Substitutions in a minibinder against a glutathione transferase

The target is a glutathione transferase from rosids.

Target sequence: MGHQYGKKGEELVFWNSQKQAVVSNWIDVEDHKFEPPALELISELLTKPRNGLAPDLAVVAKAEAQLAKVLDVYEARLAEFKYLAADNYTIADVLHLPNLQALMETPAKKLIESRARVSAWCSEILARPAWAKVVEMKLKAHA

Starting binder sequence: MSPEERLERLLRKAGLSEEDRKIFKAAIEDAEDEEELEEYIEYFEKNGVDRYFDKIRRFFDRED

Predicted complex (target, then binder):
């Protein structure tokens, strides 16, 4: 496909294809880099304490170090784009919402709060009306 | 087929209950226009819905 030449219709197809590739890369980063340490921290710092179990501090320290490296990458990325994959909100941002919501309920939120751009991004996407509605639906389901 | 109909079909094919389908749809409700919704649907058609639904389900099952 002639994706690089300047005709408006063909240029749009080219930019959508490039955007899809960038979005796909950031989806993979979420799945393979962000989520594993995030889930470990949620398990140790939210789930276990609520079930009366103490966190394994060695596991926590390792997961925090792993997540910090990921968030450093996010901090640099967000200096160049408003959202992770682009200047507009995409599925790459959406995929973070469940684990970000949970992380912000734990002491590991310090890793996000210490990074100005990551903190702003996290606060903004968690505050979106669609996600707030999902949180409300969860609260009603447990009431 | 509309994006909304395509999504409903994907969610039913994945075995989501009516309640779970409502939760999933709410989570992506703020797509700004039909092109953005189409991008989400194309992603789910290619990759399935289970990855994101599992993230939502873990969130919901967490009572706290």

All structures and binding outcomes described here are computed predictions, not measurements.

The first step makes E29R and F59V in the starting design, which serves as the reference. Binder Glu29, in a loop, forms a salt bridge with target Lys133, while Phe59, in helix 4, packs against target Pro98, Gln101, Trp131 and Lys138. The pair is predicted to be neutral and is not kept. Arg29 loses the salt bridge, and Val59 retains only Pro98 and Gln101. New contacts from binder Tyr40 and Tyr52 to target Val94 may compensate.

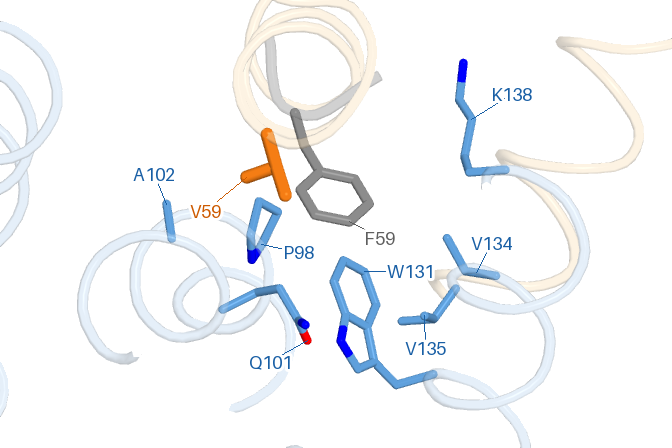
F59V near target Pro98, Gln101 and Trp131, with the old side chain in gray, the new one in orange and target residues in blue. Throughout, dashed lines are the polar contacts of just the one model drawn; the discussion ignores those that don't recur across predictions.

Y43F and F44Y remove one hydroxyl group and add another in helix 3, where binder Tyr43 rests on target Ile27 and Phe44 on target Ile91. Predicted affinity falls. Phe43 actually touches more of the target, adding Val23, Ser24 and Ile91, and Tyr44 stays on Ile91. Binder Tyr52 leaves target Val94, but the contacts offer no clear explanation.

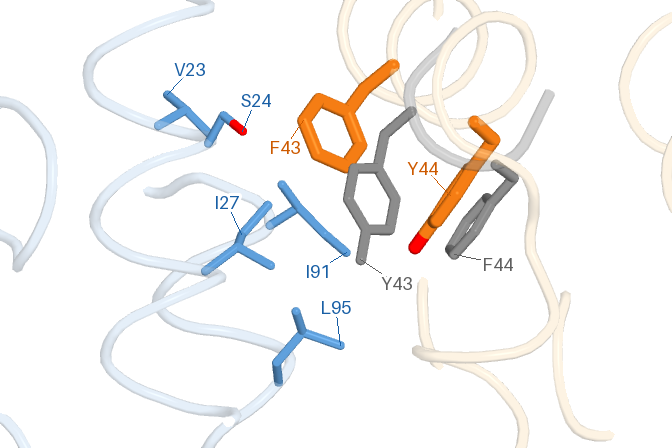
Y43F and F44Y with target Val23, Ser24, Ile27, Ile91 and Leu95.

The next step combines R51G and E63D. Binder Arg51, in helix 4, pairs with target Asp31, and Glu63, in the C-terminal tail, lies against target His142. Predicted affinity is essentially unchanged, and the reference stays. Gly51 makes no lasting contact and Asp63 only grazes target Arg50 and His142, so both original interactions appear dispensable.

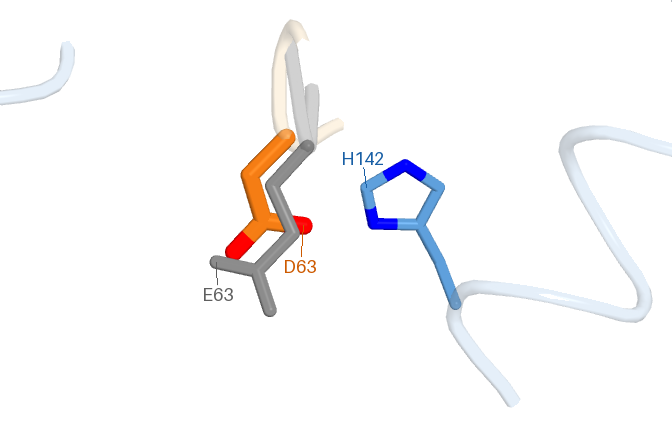
E63D beside target His142.

I23L and F60L alter binder residues that share target Met137. Ile23 reaches it from helix 2, and Phe60, in helix 4, also covers target Val134 and Lys138. The predicted effect is negative. Leu23 adds Val134, but Leu60 withdraws from Val134 and Met137. The smaller side chain at 60 may cover this nonpolar surface less well, although either substitution could be responsible.

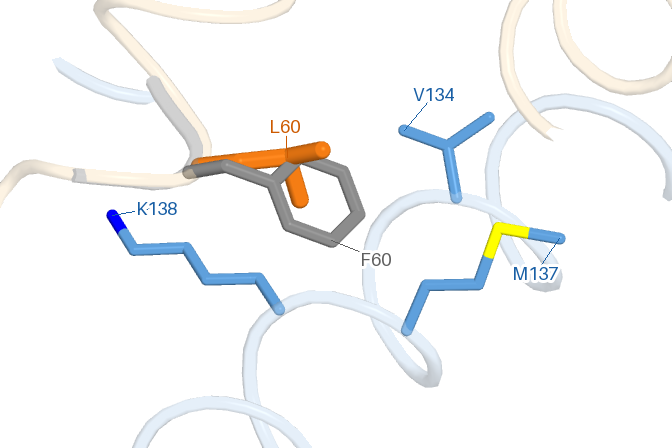
F60L with target Val134, Met137 and Lys138.

F59W and F60V enlarge one binder ring and remove its neighbor. Phe59 sits among target Pro98, Gln101, Trp131 and Lys138, and Phe60 on Val134, Met137 and Lys138. This variant is less likely to bind, by the model. Trp59 extends to target Val134 and Val135, whereas Val60 keeps only a backbone hydrogen bond to target His142. Extra bulk at 59 apparently cannot replace the packing lost at 60.

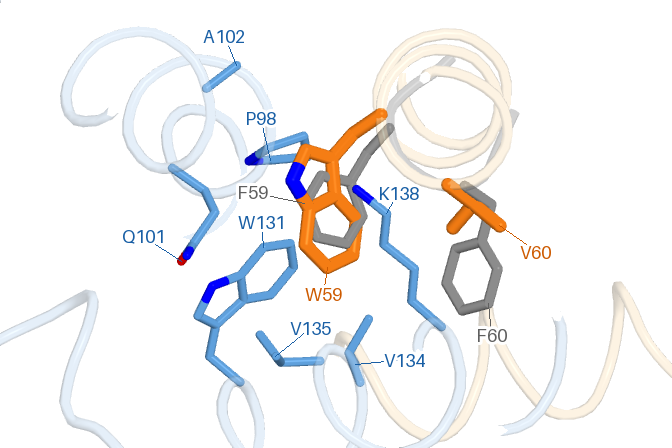
F59W and F60V with target Pro98, Gln101, Trp131, Val134 and Lys138.

A26R and E35R introduce arginines at the margins of the interface. Binder Ala26, in helix 2, lightly touches the target helix around Lys133, and binder Glu35, in helix 3, brushes target Asn16. The prediction shows no appreciable change, and neither is retained. Arg26 packs on target Lys133, Val134 and Met137, but binder Glu29 loses its salt bridge. The arginines lie near target Lys133 and Lys19, respectively, so repulsion may cancel the added packing.

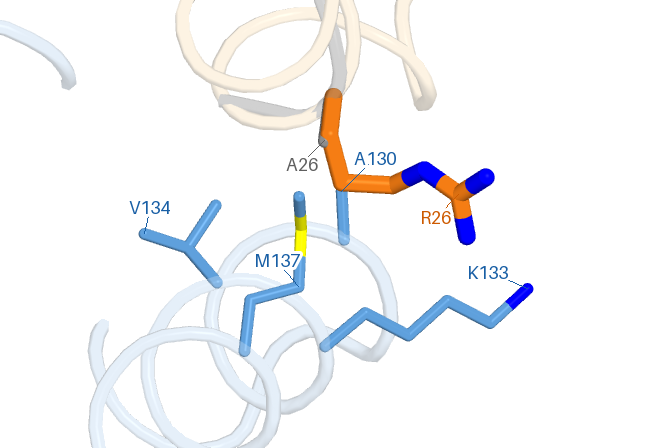
A26R with target Ala130, Lys133, Val134 and Met137.

I56L and D64N follow. Binder Ile56, in helix 4, scarcely reaches target Pro98, and the terminal Asp64 forms a salt bridge and a backbone hydrogen bond with target Arg50. Predicted affinity rises, and this variant becomes the reference. Leu56 packs on target Trp131, while Asn64 leaves Arg50 to hydrogen-bond with target Lys138. Leucine branches farther from the backbone than isoleucine, which may help it reach the tryptophan, but the two contributions cannot be separated.

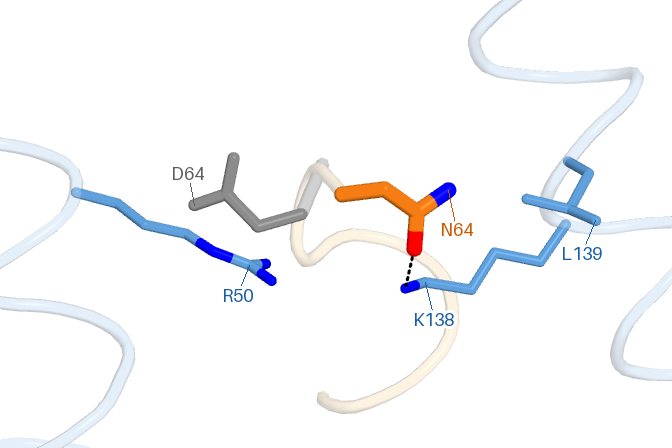
D64N with target Arg50, Lys138 and Leu139.

F60Y and E63N are applied to this new reference, in which binder Phe60 lies on target Met137, Lys138 and Ala141, and Glu63 contacts target Arg50 and His142. The substitutions are predicted to be neutral and are set aside. Tyr60 preserves the packing and adds a hydrogen bond to the Met137 backbone, while Asn63 keeps only His142 and binder Asn64 loses Lys138. The result is consistent with either ring serving at position 60.

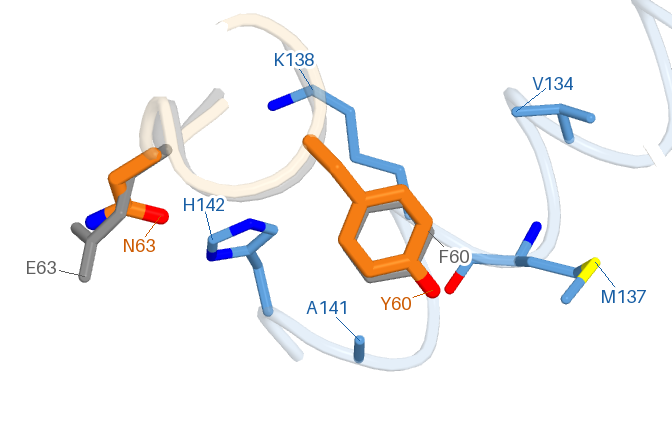
F60Y and E63N with target Met137, Lys138, Ala141 and His142.

R58L and F59I change adjacent residues of helix 4. Binder Arg58 pairs with target Glu35 and leans on target Leu39, and Phe59 occupies the site around target Pro98 and Trp131. Predicted affinity is lower than for the reference. The binder shifts on the target, with Leu58 making only glancing contacts and Ile59 trading target Lys138 for Ala102. Since valine at 59 is tolerated in the first step, losing the arginine is a plausible cause, though that variant also loses its salt bridge.

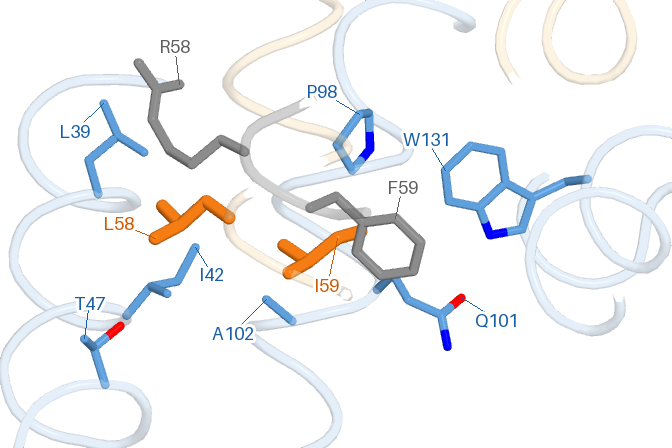
R58L and F59I with target Leu39, Ile42, Pro98, Gln101 and Trp131.

A26S and R51Q introduce uncharged polar side chains. In the reference, binder Ala26 touches target Lys133 and Arg51 pairs with target Asp31. Predicted affinity holds level, leaving the reference in place. Ser26 contacts target Met137, and Gln51 only skims target Ile27, Asp31 and Leu95. As with glycine at 51, removing this salt bridge seems to cost little.

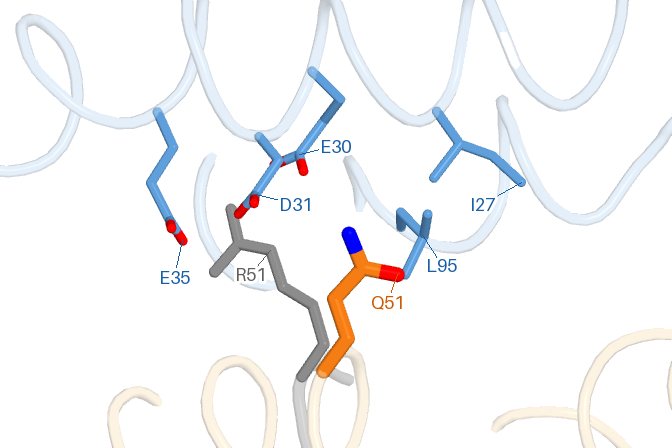
R51Q with target Ile27, Asp31 and Leu95.

The next substitutions are L56E and R58G. Binder Leu56 packs on target Trp131, and Arg58 contacts target Glu35 and Leu39. The predicted effect is strongly negative, and no reliable bound arrangement emerges. New contacts therefore cannot be assigned. A carboxylate is probably ill suited to the nonpolar surface at Trp131, and glycine both removes the arginine and may loosen helix 4.

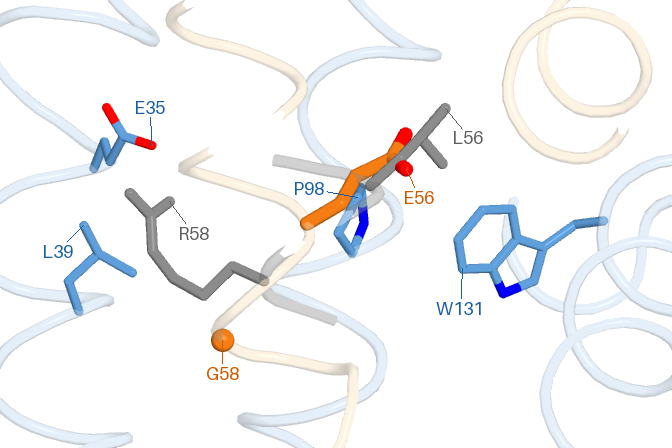
L56E and R58G with target Glu35, Leu39, Pro98 and Trp131.

K55M and D61Q each remove a charge from helix 4. Binder Lys55 forms salt bridges with target Glu30 and Glu35 and lies along target Leu95 and Pro98, while Asp61 hardly touches target His142. The variant is about as likely to bind as the reference, by the model, and is not adopted. Met55 keeps the Leu95 and Pro98 contacts, and Gln61 remains peripheral. The nonpolar stem at 55 may matter more than its charge.

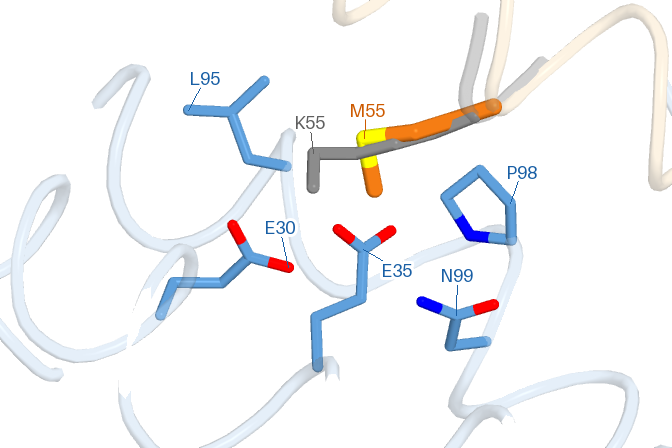
K55M with target Glu30, Glu35, Leu95 and Pro98.

F44A and K55P replace binder Phe44, which rests on target Ile91, and Lys55, which spans the target's acidic patch and Pro98. The pair is predicted to be strongly deleterious. Ala44 loses touch with the target, Pro55 makes only faint contacts, and binder Tyr40 and Tyr52 lose target Thr90 and Val94, respectively. Because methionine is tolerated at 55, lost charge is an unlikely explanation. Proline may distort helix 4, and removing the ring at 44 may weaken the surrounding packing.

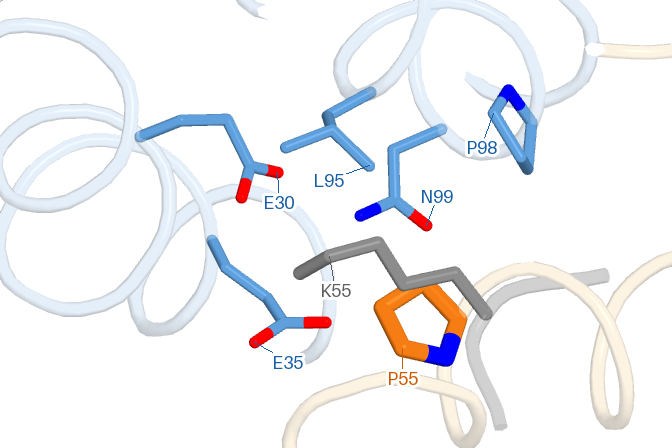
K55P with target Glu35, Leu95, Pro98 and Asn99.

A27M is then combined with F60L. Binder Ala27, in helix 2, sits at the edge of contact with target Val94, Ala130 and Val134, and Phe60 covers target Met137, Lys138 and Ala141. Predicted affinity falls. Met27 reaches Val94, but Leu60 packs only on Lys138. F60L has now lowered the prediction alongside different partners, which implicates the missing ring without isolating it.

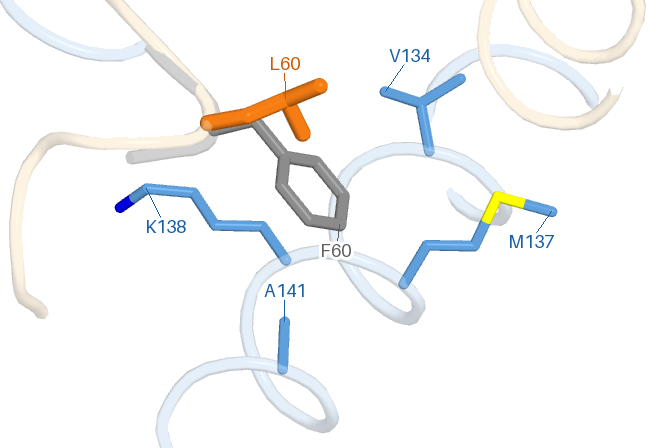
F60L with target Val134, Met137, Lys138 and Ala141.

L56A and R58L revisit binder Leu56, on target Trp131, and Arg58, on target Glu35 and Leu39. Predicted affinity is much lower. Ala56 only grazes target Pro98, and Leu58 holds no stable contact. The decline exceeds that of the earlier pair containing R58L, suggesting that a substantial nonpolar side chain at 56 matters.

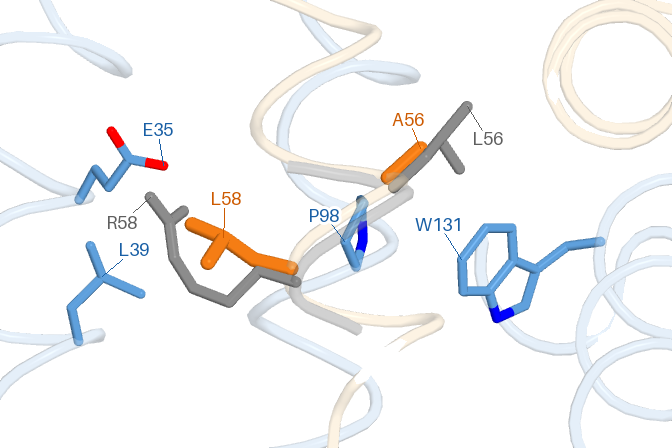
L56A and R58L with target Glu35, Leu39, Pro98 and Trp131.

Y43K and Y52G replace two binder tyrosines. Tyr43 lies on target Ile27 and Ile91, and Tyr52, in helix 4, on target Val94, Leu95 and Pro98. The variant is far less likely to bind, by the model, which cannot place it on the target with confidence. Stripping both rings from this hydrophobic surface and bringing a charge to it probably removes a central anchor, though the share of each substitution is unknown.

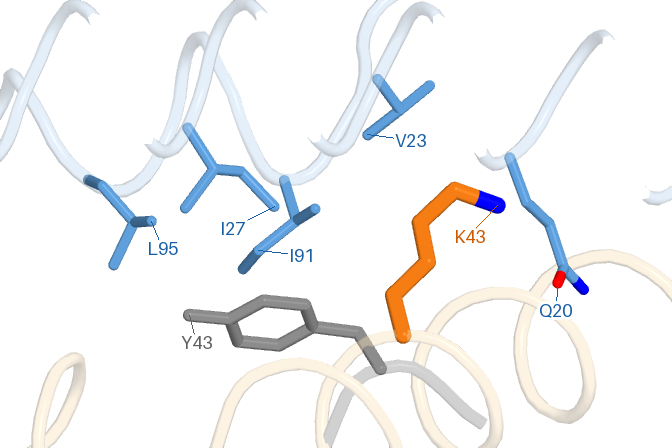
Y43K with target Val23, Ile27, Ile91 and Leu95.

E19Q and E39F remove two acidic groups. Binder Glu19, in helix 2, has no regular target contact, while Glu39, in helix 3, pairs with target Lys19. The predicted effect is positive, and the variant becomes the reference. Gln19 stays clear of the target, Phe39 packs on target Gln20, Val23 and Ile91, and binder Glu36 takes over the Lys19 salt bridge and hydrogen-bonds to target Asn88. The gain probably comes from extending the aromatic cluster while keeping Lys19 paired, although E39F is not tested alone.

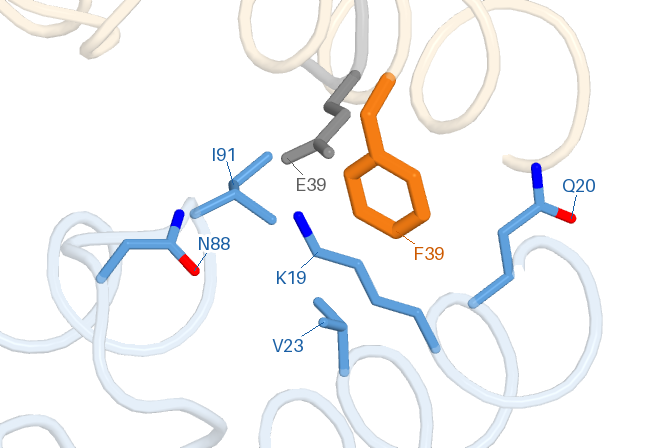
E39F with target Lys19, Gln20, Val23, Asn88 and Ile91.

The best design overall carries E19Q, E39F, I56L and D64N. Its predicted affinity is much higher than that of the starting design, and its interface is modelled with confidence.

Final binder sequence: MSPEERLERLLRKAGLSEQDRKIFKAAIEDAEDEEELEFYIEYFEKNGVDRYFDKLRRFFDREN

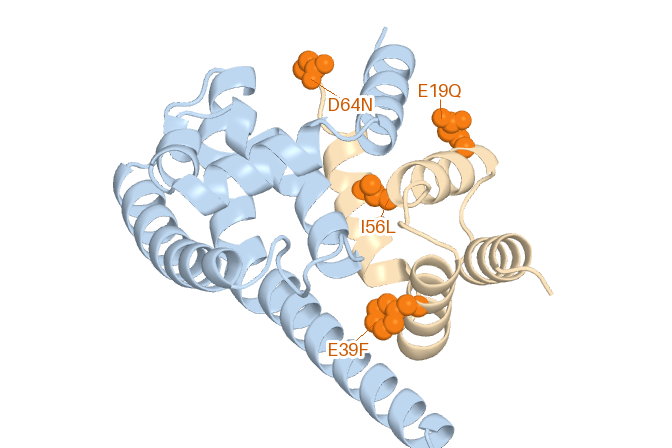
The final complex, with the target in pale blue, the binder in pale orange and side chains that differ from the start as orange spheres.

The predictions favor a binder that covers the target's nonpolar helical surfaces, with the caveat that every step changes two residues. Aromatic side chains at binder positions 39, 40, 43, 44 and 52 cover the patch formed by target Val23, Ile27, Ile91, Val94 and Leu95. Leucine is favored at 56, against target Pro98 and Trp131, and phenylalanine or tyrosine at 60, against target Met137 and Lys138. Position 59 packs beside them but accepts valine in one pairing. Position 55 suits a long side chain such as lysine or methionine, and Arg58, facing target Glu35, is best retained, since every variant replacing it is predicted to bind less well. The salt bridges from binder positions 29, 51 and 55 appear expendable. The predictions disfavor aliphatic residues at 60, small or charged residues at 56, proline within helix 4, the combined exchange of rings at 43 and 44, and stripping aromatic side chains from the central patch.